Antibody Fv variants against a Knr4/Smi1-like domain-containing protein

The target is a Knr4/Smi1-like domain-containing protein, represented by this sequence: MKPLSTERLPKDFWYPTGYIRVLESGLVDLEPWKILDAEQVEFHREGLALRYPARRLLPFANRQDMDDIACWDLERGNQPVVIIHDYASPGWESRGEFADFYSWLREAVEDFIIFDQV

The starting antibody Fv is: VH: QVQLVQSGAEVKKPGASVKVSCKAFGYTFTDFYMHWVRQAPGQGLEWVGWIFPKSGKANYAQKFQGRVTMTRDTSISTAYMELSRLRSDDTAVYYCARFGTRSSNDPERYYWGQGTMVTVSS VL: DIQMTQSPSSVSASVGDRVTIACRASQSDIGYVNWYQQRPGKAPQLLIYAVSQLQSGVPSRFSGSGSGTDFTLTINSLQPEDFATYYCQQLYSYPLTFGGGTKLEIK

Here is the predicted structure of the unmutated complex.
């Protein structure tokens, strides 16, 4: 899987190393979470910008069972991950945060394990 | 065009089981969760659970845990819901539904099957 | 479980009237609701998703609004085909739950 081209991103943003490693290893389907391909990233990025114009969000994964989207908060660089319950009214969209990509990934793996055990 | 086609009406006695089918057309069956929702006569809508056809995993509302089993056959794009130990208050129309995810290349639409009436009478 | 309370349970109105249907969640921060229209003997159909977004083909006389715990569906200038039952739905947490429904009848 290839990430969205860096030409489409702010020049002061770079992908966390862990994200690139996840893509290269093919670890992209962690039901319920799915890593977005470049086309899906662009689709969700455009929608998020429209619905939340006060935010600068770069999506990278979504829940396949709900409208939750994991994003980098570009106002805060490439480390914090915010969980957006998409389509929520502005001011009601935040569902949680993680310090960095690996912190999110740990929780996504826990979700995958729990989801498999139901 | 997306379409969900369900099996025909069933009449059952208390204690029996019923298996309702839902065949999907017009989209990649394994990419979307399939939900089951029921509606008793003159009543509202009640979520039964979902199955994810790719993995075969299912999640059931607690009320149905232990009595419902959701399965699928990906070779014919068909989901199944089986409800056992039927009671008269299980009489309802059972719908399959694809609740929308906002994936690229697919309209943001929610699709419902036509419904399957299950009547449980002594 | 998140309970969705609809009011009124039924409303009688005339063609051309404006009708408002309320949906209240038992907890805050559910993000959004969907609205469904169900005609007698038919499956429900999506009318509005994500509070206020009209599904393709839905006339502009339908609108939705709300946030937090309180959401509304408004129908301006009722038409004969609008007499149906309306349901809200939360998709925030499992089990997914629907409002009890609002039956819209011709006066």
């Amino acid at each position: 899987m290839k990430p969205l081209s860096t030409e489409r991103l702010p020049k002061d943003f770079w992908y966390p190393t862990g994200y690139i490693r996840v893509l290269e290893s093919g670890l992209v389907d962690l039901e319920p979470w799915k890593i977005l391909d470049a086309e899906q990233v662009e689709f969700h990025r455009e929608g998020l910008a429209l619905r939340y114009p006060a935010r600068r969000l770069l999506p990278f994964a979504n829940r396949q069972d709900m409208d939750d989207i994991a994003c980098w908060d570009l106002e805060r660089g490439n480390q914090p991950v915010v969980i957006i319950h998409d389509y929520a009214s502005p001011g009601w969209e935040s569902r949680g945060e993680f310090a960095d990509f690996y912190s999110w990934l740990r929780e996504a793996v826990e979700d995958f394990i729990i989801f498999d055990q139901v | 065009q997306v379409q969900l086609v369900q099996s025909g009406a069933e009449v059952k006695k208390p204690g029996a089981s019923v298996k309702v089918s839902c065949k999907a057309f017009g989209y990649t069956f394994t990419d979307f969760y399939m939900h089951w929702v029921r509606q008793a006569p003159g009543q509202g809508l009640e979520w039964v659970g979902w199955i994810f056809p790719k993995s075969g995993k299912a999640n059931y509302a607690q009320k149905f845990q232990g009595r419902v089993t959701m399965t699928r056959d990906t070779s014919i794009s068909t989901a199944y819901m089986e409800l056992s130990r039927l009671r008269s208050d299980d009489t309802a129309v059972y719908y399959c539904a694809r609740f929308g995810t906002r994936s690229s290349n697919d309209p943001e639409r929610y699709y419902w099957g036509q419904g399957t009436m299950v009547t449980v009478s002594s | 479980d998140i309970q969705m309370t609809q009011s009124p349970s039924s409303v009688s109105a005339s063609v051309g009237d404006r009708v408002t249907i309320a949906c209240r969640a038992s907890q805050s921060d559910i993000g959004y609701v969907n609205w469904y229209q169900q005609r007698p003997g038919k499956a429900p159909q999506l009318l509005i998703y994500a509070v206020s977004q009209l599904q393709s083909g839905v006339p502009s006389r339908f609108s939705g609004s709300g946030s937090g715990t309180d959401f509304t569906l408004t129908i301006n200038s009722l038409q004969p085909e609008d007499f149906a039952t309306y349901y809200c739905q939360q998709l925030y947490s499992y089990p997914l739950t629907f409002g009890g429904g609002t039956k819209l009848e011709i006066k």

Binder residues carry H: for the heavy chain or L: for the light chain, and residues without a prefix belong to the target. Numbering is sequential along each chain and follows no antibody scheme. All structures and binding outcomes here are computational estimates, and none has been measured.

The site is largely made of loops and is rich in acidic residues. In the starting model, the heavy chain meets Glu31, Gln64 and Asp65, along with Phe115 and Asp116 on a helix. The light chain covers His85, Tyr87, Trp92 and Arg95, and both chains reach Asp65 and Asp67. Each candidate is made from the current lead and compared with it, beginning with the starting design.

1. The first candidate combines H:p.Ser104Lys in CDR-H3 with L:p.Ile30Leu in CDR-L1. The serine only grazes Phe43, as the isoleucine does His85. Compared with the current lead, the pair is predicted to preserve affinity for the target. H:Lys104 forms a salt bridge with Glu39 and rests against Phe43, while L:Leu30 makes no lasting contact. Elsewhere, L:Tyr94 gains a hydrogen bond to the Asp65 backbone, but H:Lys54 approaches the like-charged Lys34 and L:Tyr32 leaves Ala88. These gains and losses may cancel, and neither mutation is kept.

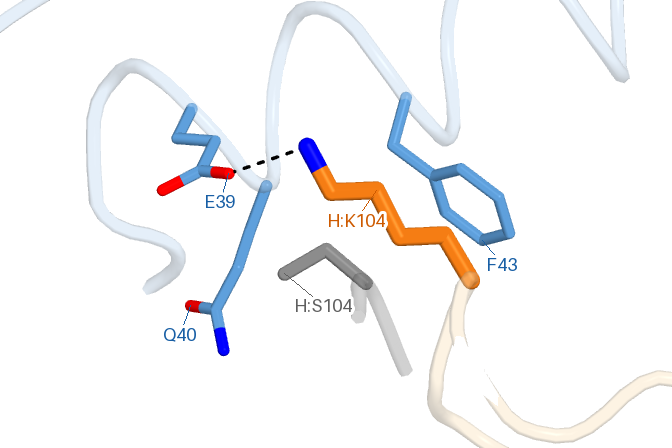
H:p.Ser104Lys beside Glu39, Gln40 and Phe43, with the old side chain in gray, the new one in orange and target residues in blue. In every panel, a dashed line is a polar contact in that particular model; a bond that most other predictions lack is treated as absent in the text.

2. L:p.Tyr92Glu replaces a CDR-L3 tyrosine that lies against Arg95 and makes a backbone hydrogen bond with it. The mutation probably impairs binding severely, and it is dropped. The complex cannot be modelled with confidence, so there are no new contacts to interpret. One possibility is that another carboxylate is unwelcome at this acidic site, even with Arg95 nearby.

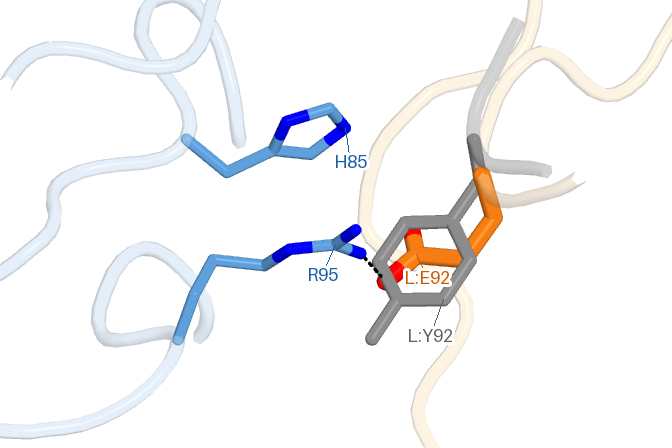
L:p.Tyr92Glu with target residues His85 and Arg95.

3. H:p.Arg102Ser comes together with L:p.Tyr92Gly. The CDR-H3 arginine lies along Asp67 and Tyr87, forming a salt bridge with the first and a hydrogen bond with the second, plus a backbone hydrogen bond with His44. The tyrosine again sits on Arg95. Predicted affinity goes up, and this candidate becomes the current lead. H:Ser102 makes both side-chain and backbone hydrogen bonds with Asp67 and fits against Asp86 and Tyr87, while L:Gly92 retains the backbone bond to Arg95. L:Ser28 now reaches Trp92 and L:Asp29 gains a backbone bond with Arg95, although some light-chain packing at Tyr87 and Ala88 goes. Smaller residues may let the loops settle more comfortably, but neither mutation can be credited alone.

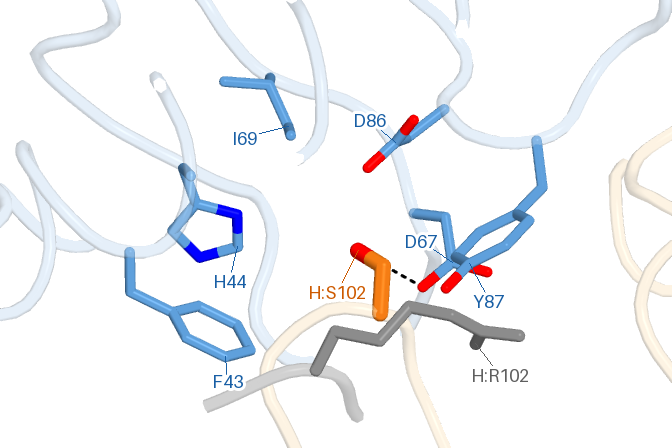
H:p.Arg102Ser among target residues Phe43, His44, Asp67, Ile69, Asp86 and Tyr87.

4. H:p.Ala58Trp puts a large ring in CDR-H2, where alanine just brushes the target's terminal Val118. The variant is expected to bind more strongly than the current lead and takes its place. The tryptophan leans on Val118, and neighbouring H:Lys57 picks up contact with Glu31. Added nonpolar contact or a small adjustment of the loop could contribute, though the contacts do not establish the cause.

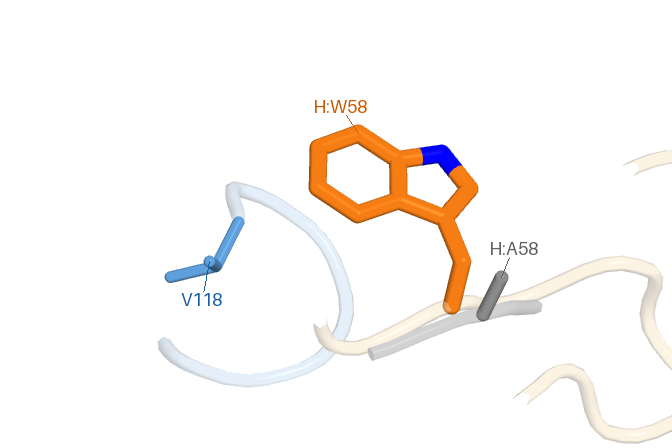
H:p.Ala58Trp with target residue Val118.

5. This candidate pairs H:p.Ser55Asn in CDR-H2 with L:p.Gly31Ser in CDR-L1. H:Ser55 hydrogen-bonds to Glu31, and L:Gly31 skims His85 and Ala88. Together the mutations are predicted to reduce affinity sharply, and both are discarded. The asparagine keeps the Glu31 bond and the new serine presses against His85, while H:Trp50 loses contact with Asp65 and H:Lys57 with Glu31. Extra bulk at either position may disturb how the Fv sits, but these modest changes do not account well for so large a loss.

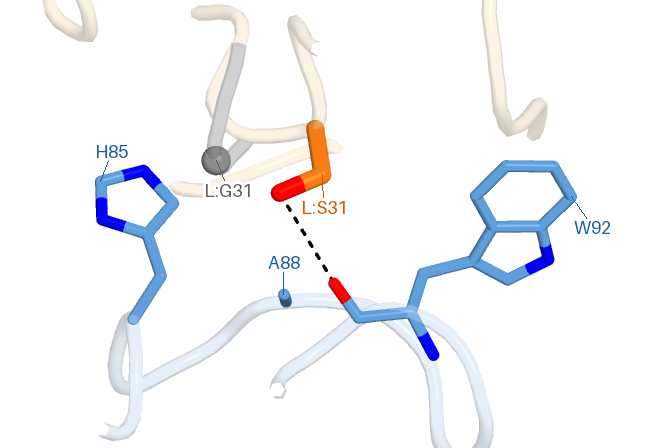
L:p.Gly31Ser with target residues His85, Ala88 and Trp92.

6. H:p.Trp50Arg changes a CDR-H2 residue that touches Asp65 and Phe115 in the current lead. It probably makes little difference to binding and is not carried forward. Arginine keeps both contacts and adds a salt bridge to Asp65, with further gains elsewhere at Phe43 and Trp92. However, L:Tyr94 loses its hydrogen bond to Asp65, so the aspartate may simply be trading one partner for another.

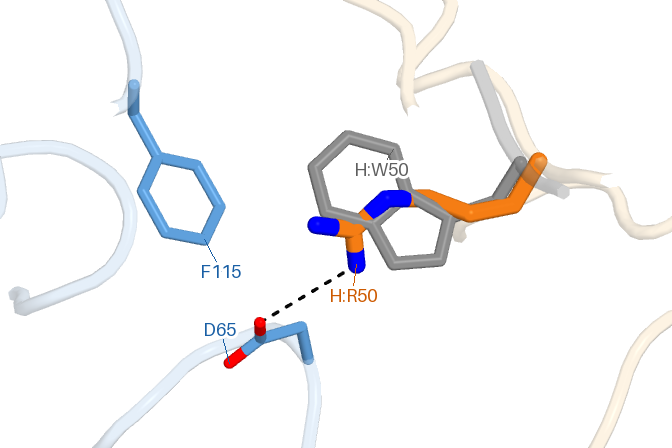
H:p.Trp50Arg with target residues Asp65 and Phe115.

7. H:p.Tyr33Phe removes the hydroxyl from a CDR-H1 tyrosine that hydrogen-bonds to Glu31 and lies across Gln64 and Asp65. Predicted affinity stays about level, and the current lead keeps its tyrosine. Phenylalanine maintains the ring packing without the Glu31 bond, and H:Trp50 slips off Asp65. The hydroxyl therefore seems to add little, perhaps because its bond only repays the cost of shedding water.

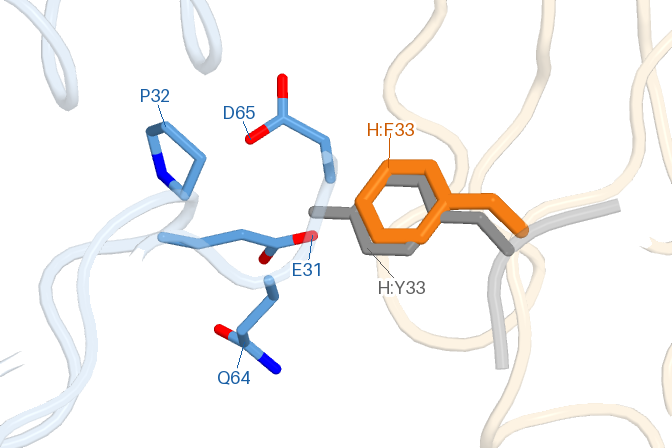
H:p.Tyr33Phe with target residues Glu31, Pro32, Gln64 and Asp65.

8. L:p.Tyr94Arg replaces the CDR-L3 tyrosine that hydrogen-bonds to Asp65 and nestles against Asp65 and Met66. The variant is expected to bind far less strongly than the current lead and is set aside. No reliable bound arrangement emerges. A positive charge might seem suited to Asp65, but a flexible arginine probably cannot reproduce the fit of the ring against this loop.

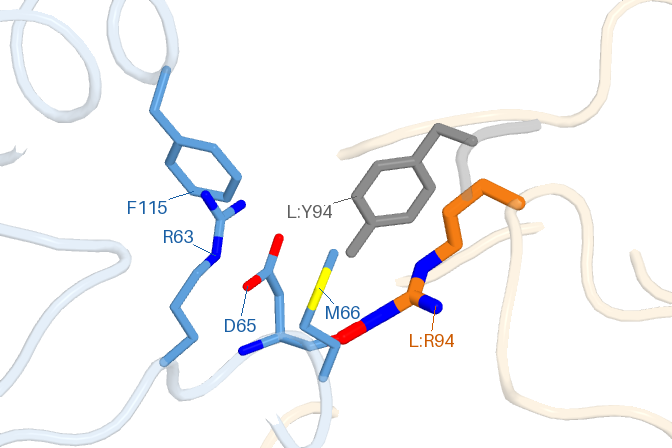
L:p.Tyr94Arg with target residues Arg63, Asp65, Met66 and Phe115.

9. H:p.Ser104Pro alters a CDR-H3 serine that has no persistent target contact in the current lead. The mutation is predicted to enhance affinity and is carried forward. Proline sits against Phe43 on a target helix, H:Thr101 meets Met66, and H:Arg109 forms a salt bridge with Asp67. In exchange, H:Ser102 keeps only its backbone bond to Asp67, H:Trp50 leaves Asp65, and H:Lys57 leaves Glu31. Lysine also reaches Phe43 in candidate 1, with no net gain for that pair, so proline may help mainly by restricting the backbone to a useful loop shape.

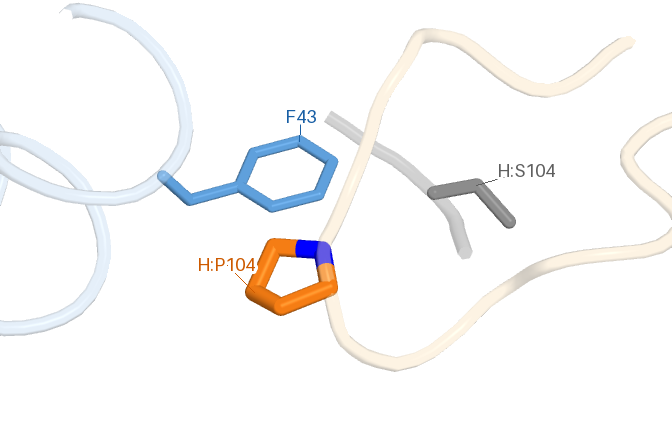
H:p.Ser104Pro beside target residue Phe43, with the old binder laid onto the new pose.

10. H:p.Ser102Leu enlarges the CDR-H3 residue that makes that backbone hydrogen bond with Asp67. It probably impairs binding greatly, so serine stays. Leucine preserves the bond and touches Phe43, His44 and Tyr87, while framework residue L:Ser67 loses Trp92. The added packing does not explain the result. A bulky residue here may hold the Fv in a poorer position, which would also fit the replacement of arginine in candidate 3.

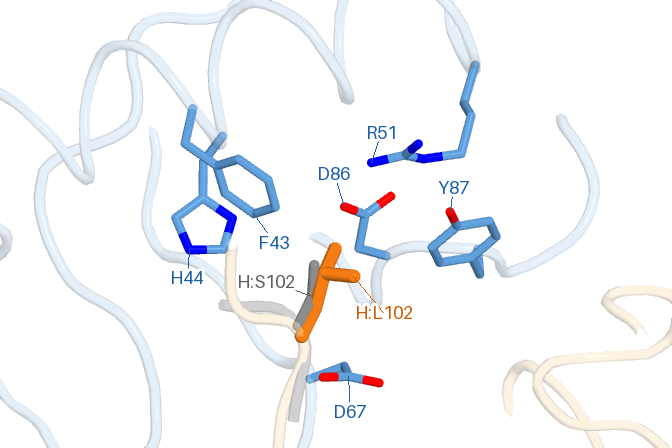
H:p.Ser102Leu among target residues Phe43, His44, Arg51, Asp67, Asp86 and Tyr87.

11. H:p.Tyr33Val puts a short, branched side chain in place of the tyrosine that covers Gln64 and Asp65 and bonds to Glu31. Computed affinity falls steeply, and the current lead stands. The model finds no trustworthy placement for the Fv. Since phenylalanine is tolerated, the likely problem is loss of the ring's reach and flat face, which hydrophobicity alone does not replace.

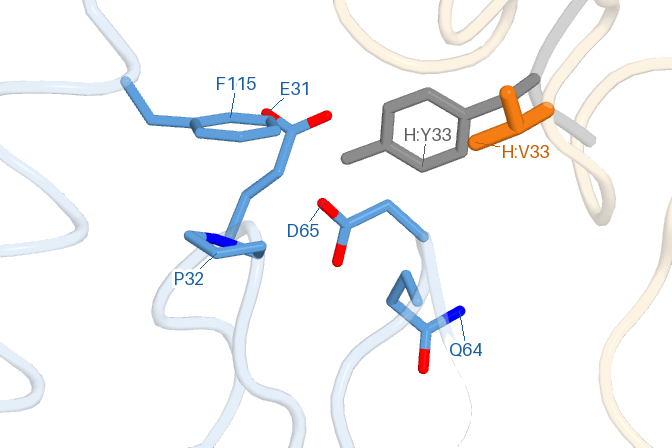
H:p.Tyr33Val with target residues Glu31, Pro32, Gln64, Asp65 and Phe115.

12. H:p.Tyr33Asn is combined with L:p.Ile30Ser. The tyrosine contacts Glu31, Gln64 and Asp65, whereas the isoleucine has only glancing contact with His85 and Arg95. The variant is predicted to bind much less strongly than the current lead, and neither mutation is retained. Its bound geometry is too uncertain to read. Losing the ring is a plausible cause, although the light-chain mutation may contribute.

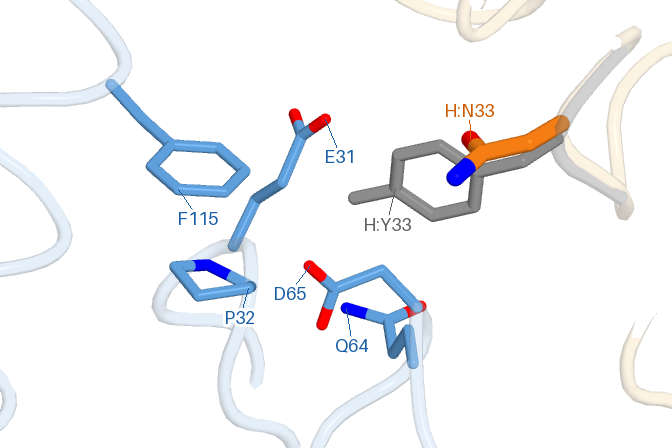
H:p.Tyr33Asn near target residues Glu31, Pro32, Gln64, Asp65 and Phe115, with the variant laid onto the earlier design's pose.

13. H:p.Tyr33Ala trims the same side chain, which spans Glu31, Gln64 and Asp65, to a methyl group. It is predicted to reduce affinity by a wide margin and is not kept. Again, no dependable complex is obtained. Alanine adds neither branching nor polarity, which strengthens the inference that the missing ring is what matters.

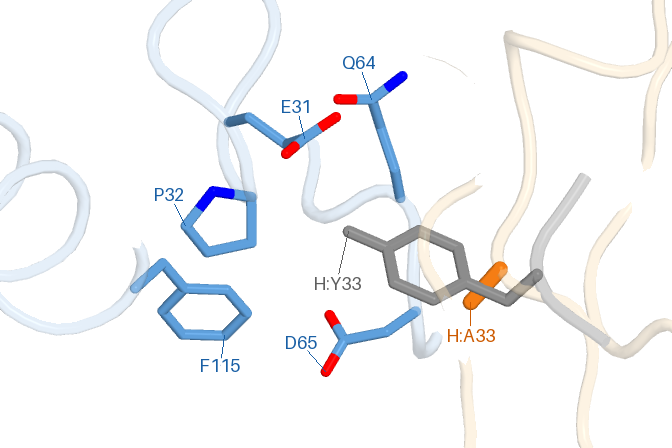
H:p.Tyr33Ala with target residues Glu31, Pro32, Gln64, Asp65 and Phe115.

14. L:p.Tyr32Glu changes a CDR-L1 tyrosine that hydrogen-bonds to Asp67 and fits among Asp67, His85, Tyr87 and Ala88. It probably weakens binding drastically, and the tyrosine stays. Glutamate still touches Asp67 and His85, even hydrogen-bonding to the histidine, but it gives up Tyr87 and Ala88 and brings its negative charge close to Asp67. Repulsion and lost packing are likely to outweigh the new bond.

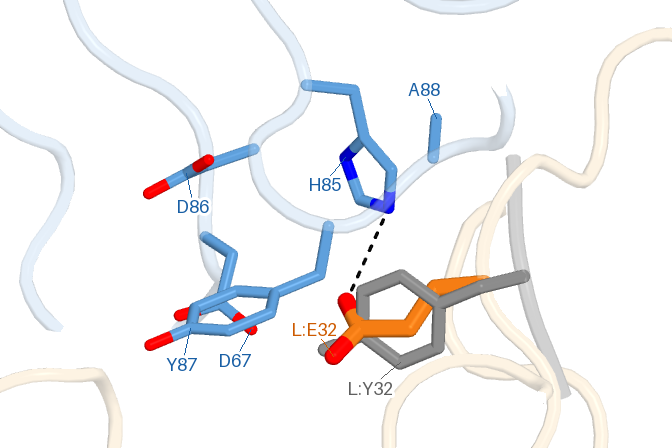
L:p.Tyr32Glu with target residues Asp67, His85, Asp86, Tyr87 and Ala88.

15. H:p.Trp58Thr exchanges the CDR-H2 ring resting on Val118 for a small polar side chain. Predicted affinity is essentially flat, and the current lead is unchanged. Threonine makes no stable contact with the target. Despite the gain in candidate 4, then, packing against Val118 appears dispensable, at least with H:Pro104 present.

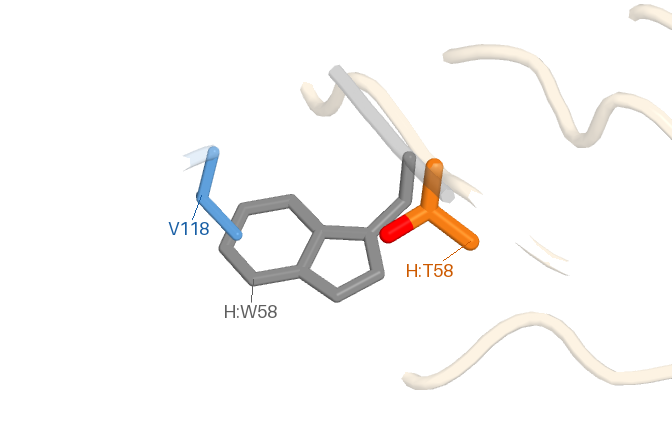
H:p.Trp58Thr with target residue Val118.

16. H:p.Trp58Val replaces the same tryptophan on Val118 with a small nonpolar residue. The variant is expected to bind about as strongly as the current lead, which is retained. Valine does reach Val118, yet fares much like threonine. The position seems permissive, and the contacts leave the earlier advantage of tryptophan over alanine unexplained.

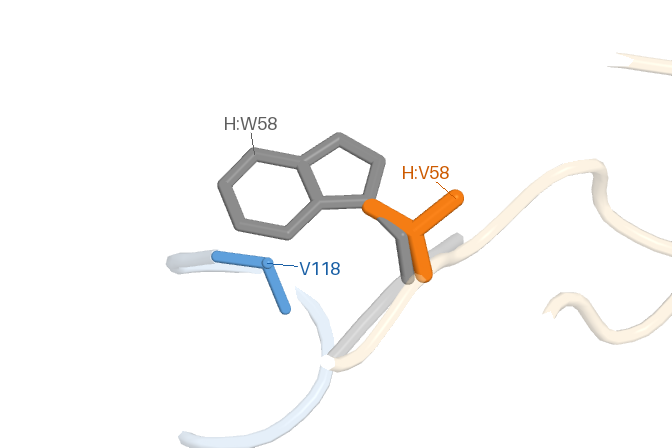
H:p.Trp58Val with target residue Val118.

The best design overall is candidate 9, which carries H:p.Ala58Trp, H:p.Arg102Ser, H:p.Ser104Pro and L:p.Tyr92Gly. Its predicted binding is far better than that of the starting design, with moderate confidence in the modelled interface.

Its sequence is: VH: QVQLVQSGAEVKKPGASVKVSCKAFGYTFTDFYMHWVRQAPGQGLEWVGWIFPKSGKWNYAQKFQGRVTMTRDTSISTAYMELSRLRSDDTAVYYCARFGTSSPNDPERYYWGQGTMVTVSS VL: DIQMTQSPSSVSASVGDRVTIACRASQSDIGYVNWYQQRPGKAPQLLIYAVSQLQSGVPSRFSGSGSGTDFTLTINSLQPEDFATYYCQQLGSYPLTFGGGTKLEIK

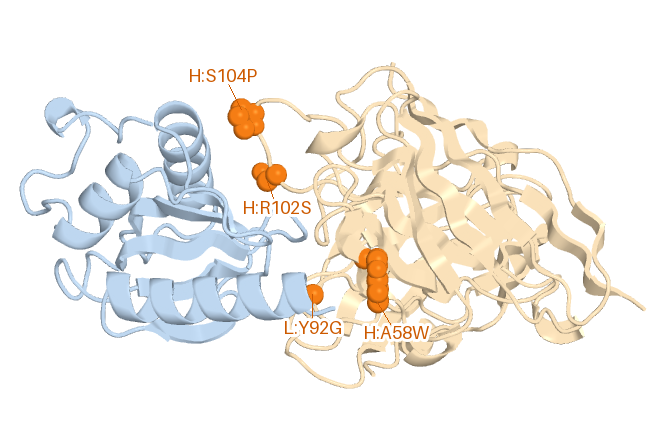
The whole final complex, with the target in pale blue, the binder in pale orange and the side chains that differ from the start as orange spheres.

Against this target, the predictions favor aromatic side chains around the loop from Gln64 to Asp67. H:33 calls for a ring over Gln64 and Asp65, and either tyrosine or phenylalanine serves. Tyrosine is favored at L:32, between Asp67 and the stretch from His85 to Ala88, and at L:94, against Asp65 and Met66, although each is compared only with a charged replacement.

Around those rings, the predictions favor serine at H:102 together with glycine at L:92, small residues that keep backbone hydrogen bonds with Asp67 and Arg95. They also favor proline at H:104, beside Phe43. There is more freedom at H:58, where tryptophan, valine and threonine fare alike, and at H:50, which accepts tryptophan or arginine.

The changes predicted to be costly are small nonaromatic residues at H:33, leucine at H:102, glutamate at L:32 or L:92, arginine at L:94, and asparagine at H:55 combined with serine at L:31. Although the site is acidic, no candidate that introduces a positive residue improves predicted binding, which suggests that a binder here needs well-fitted rings and loops more than extra charge.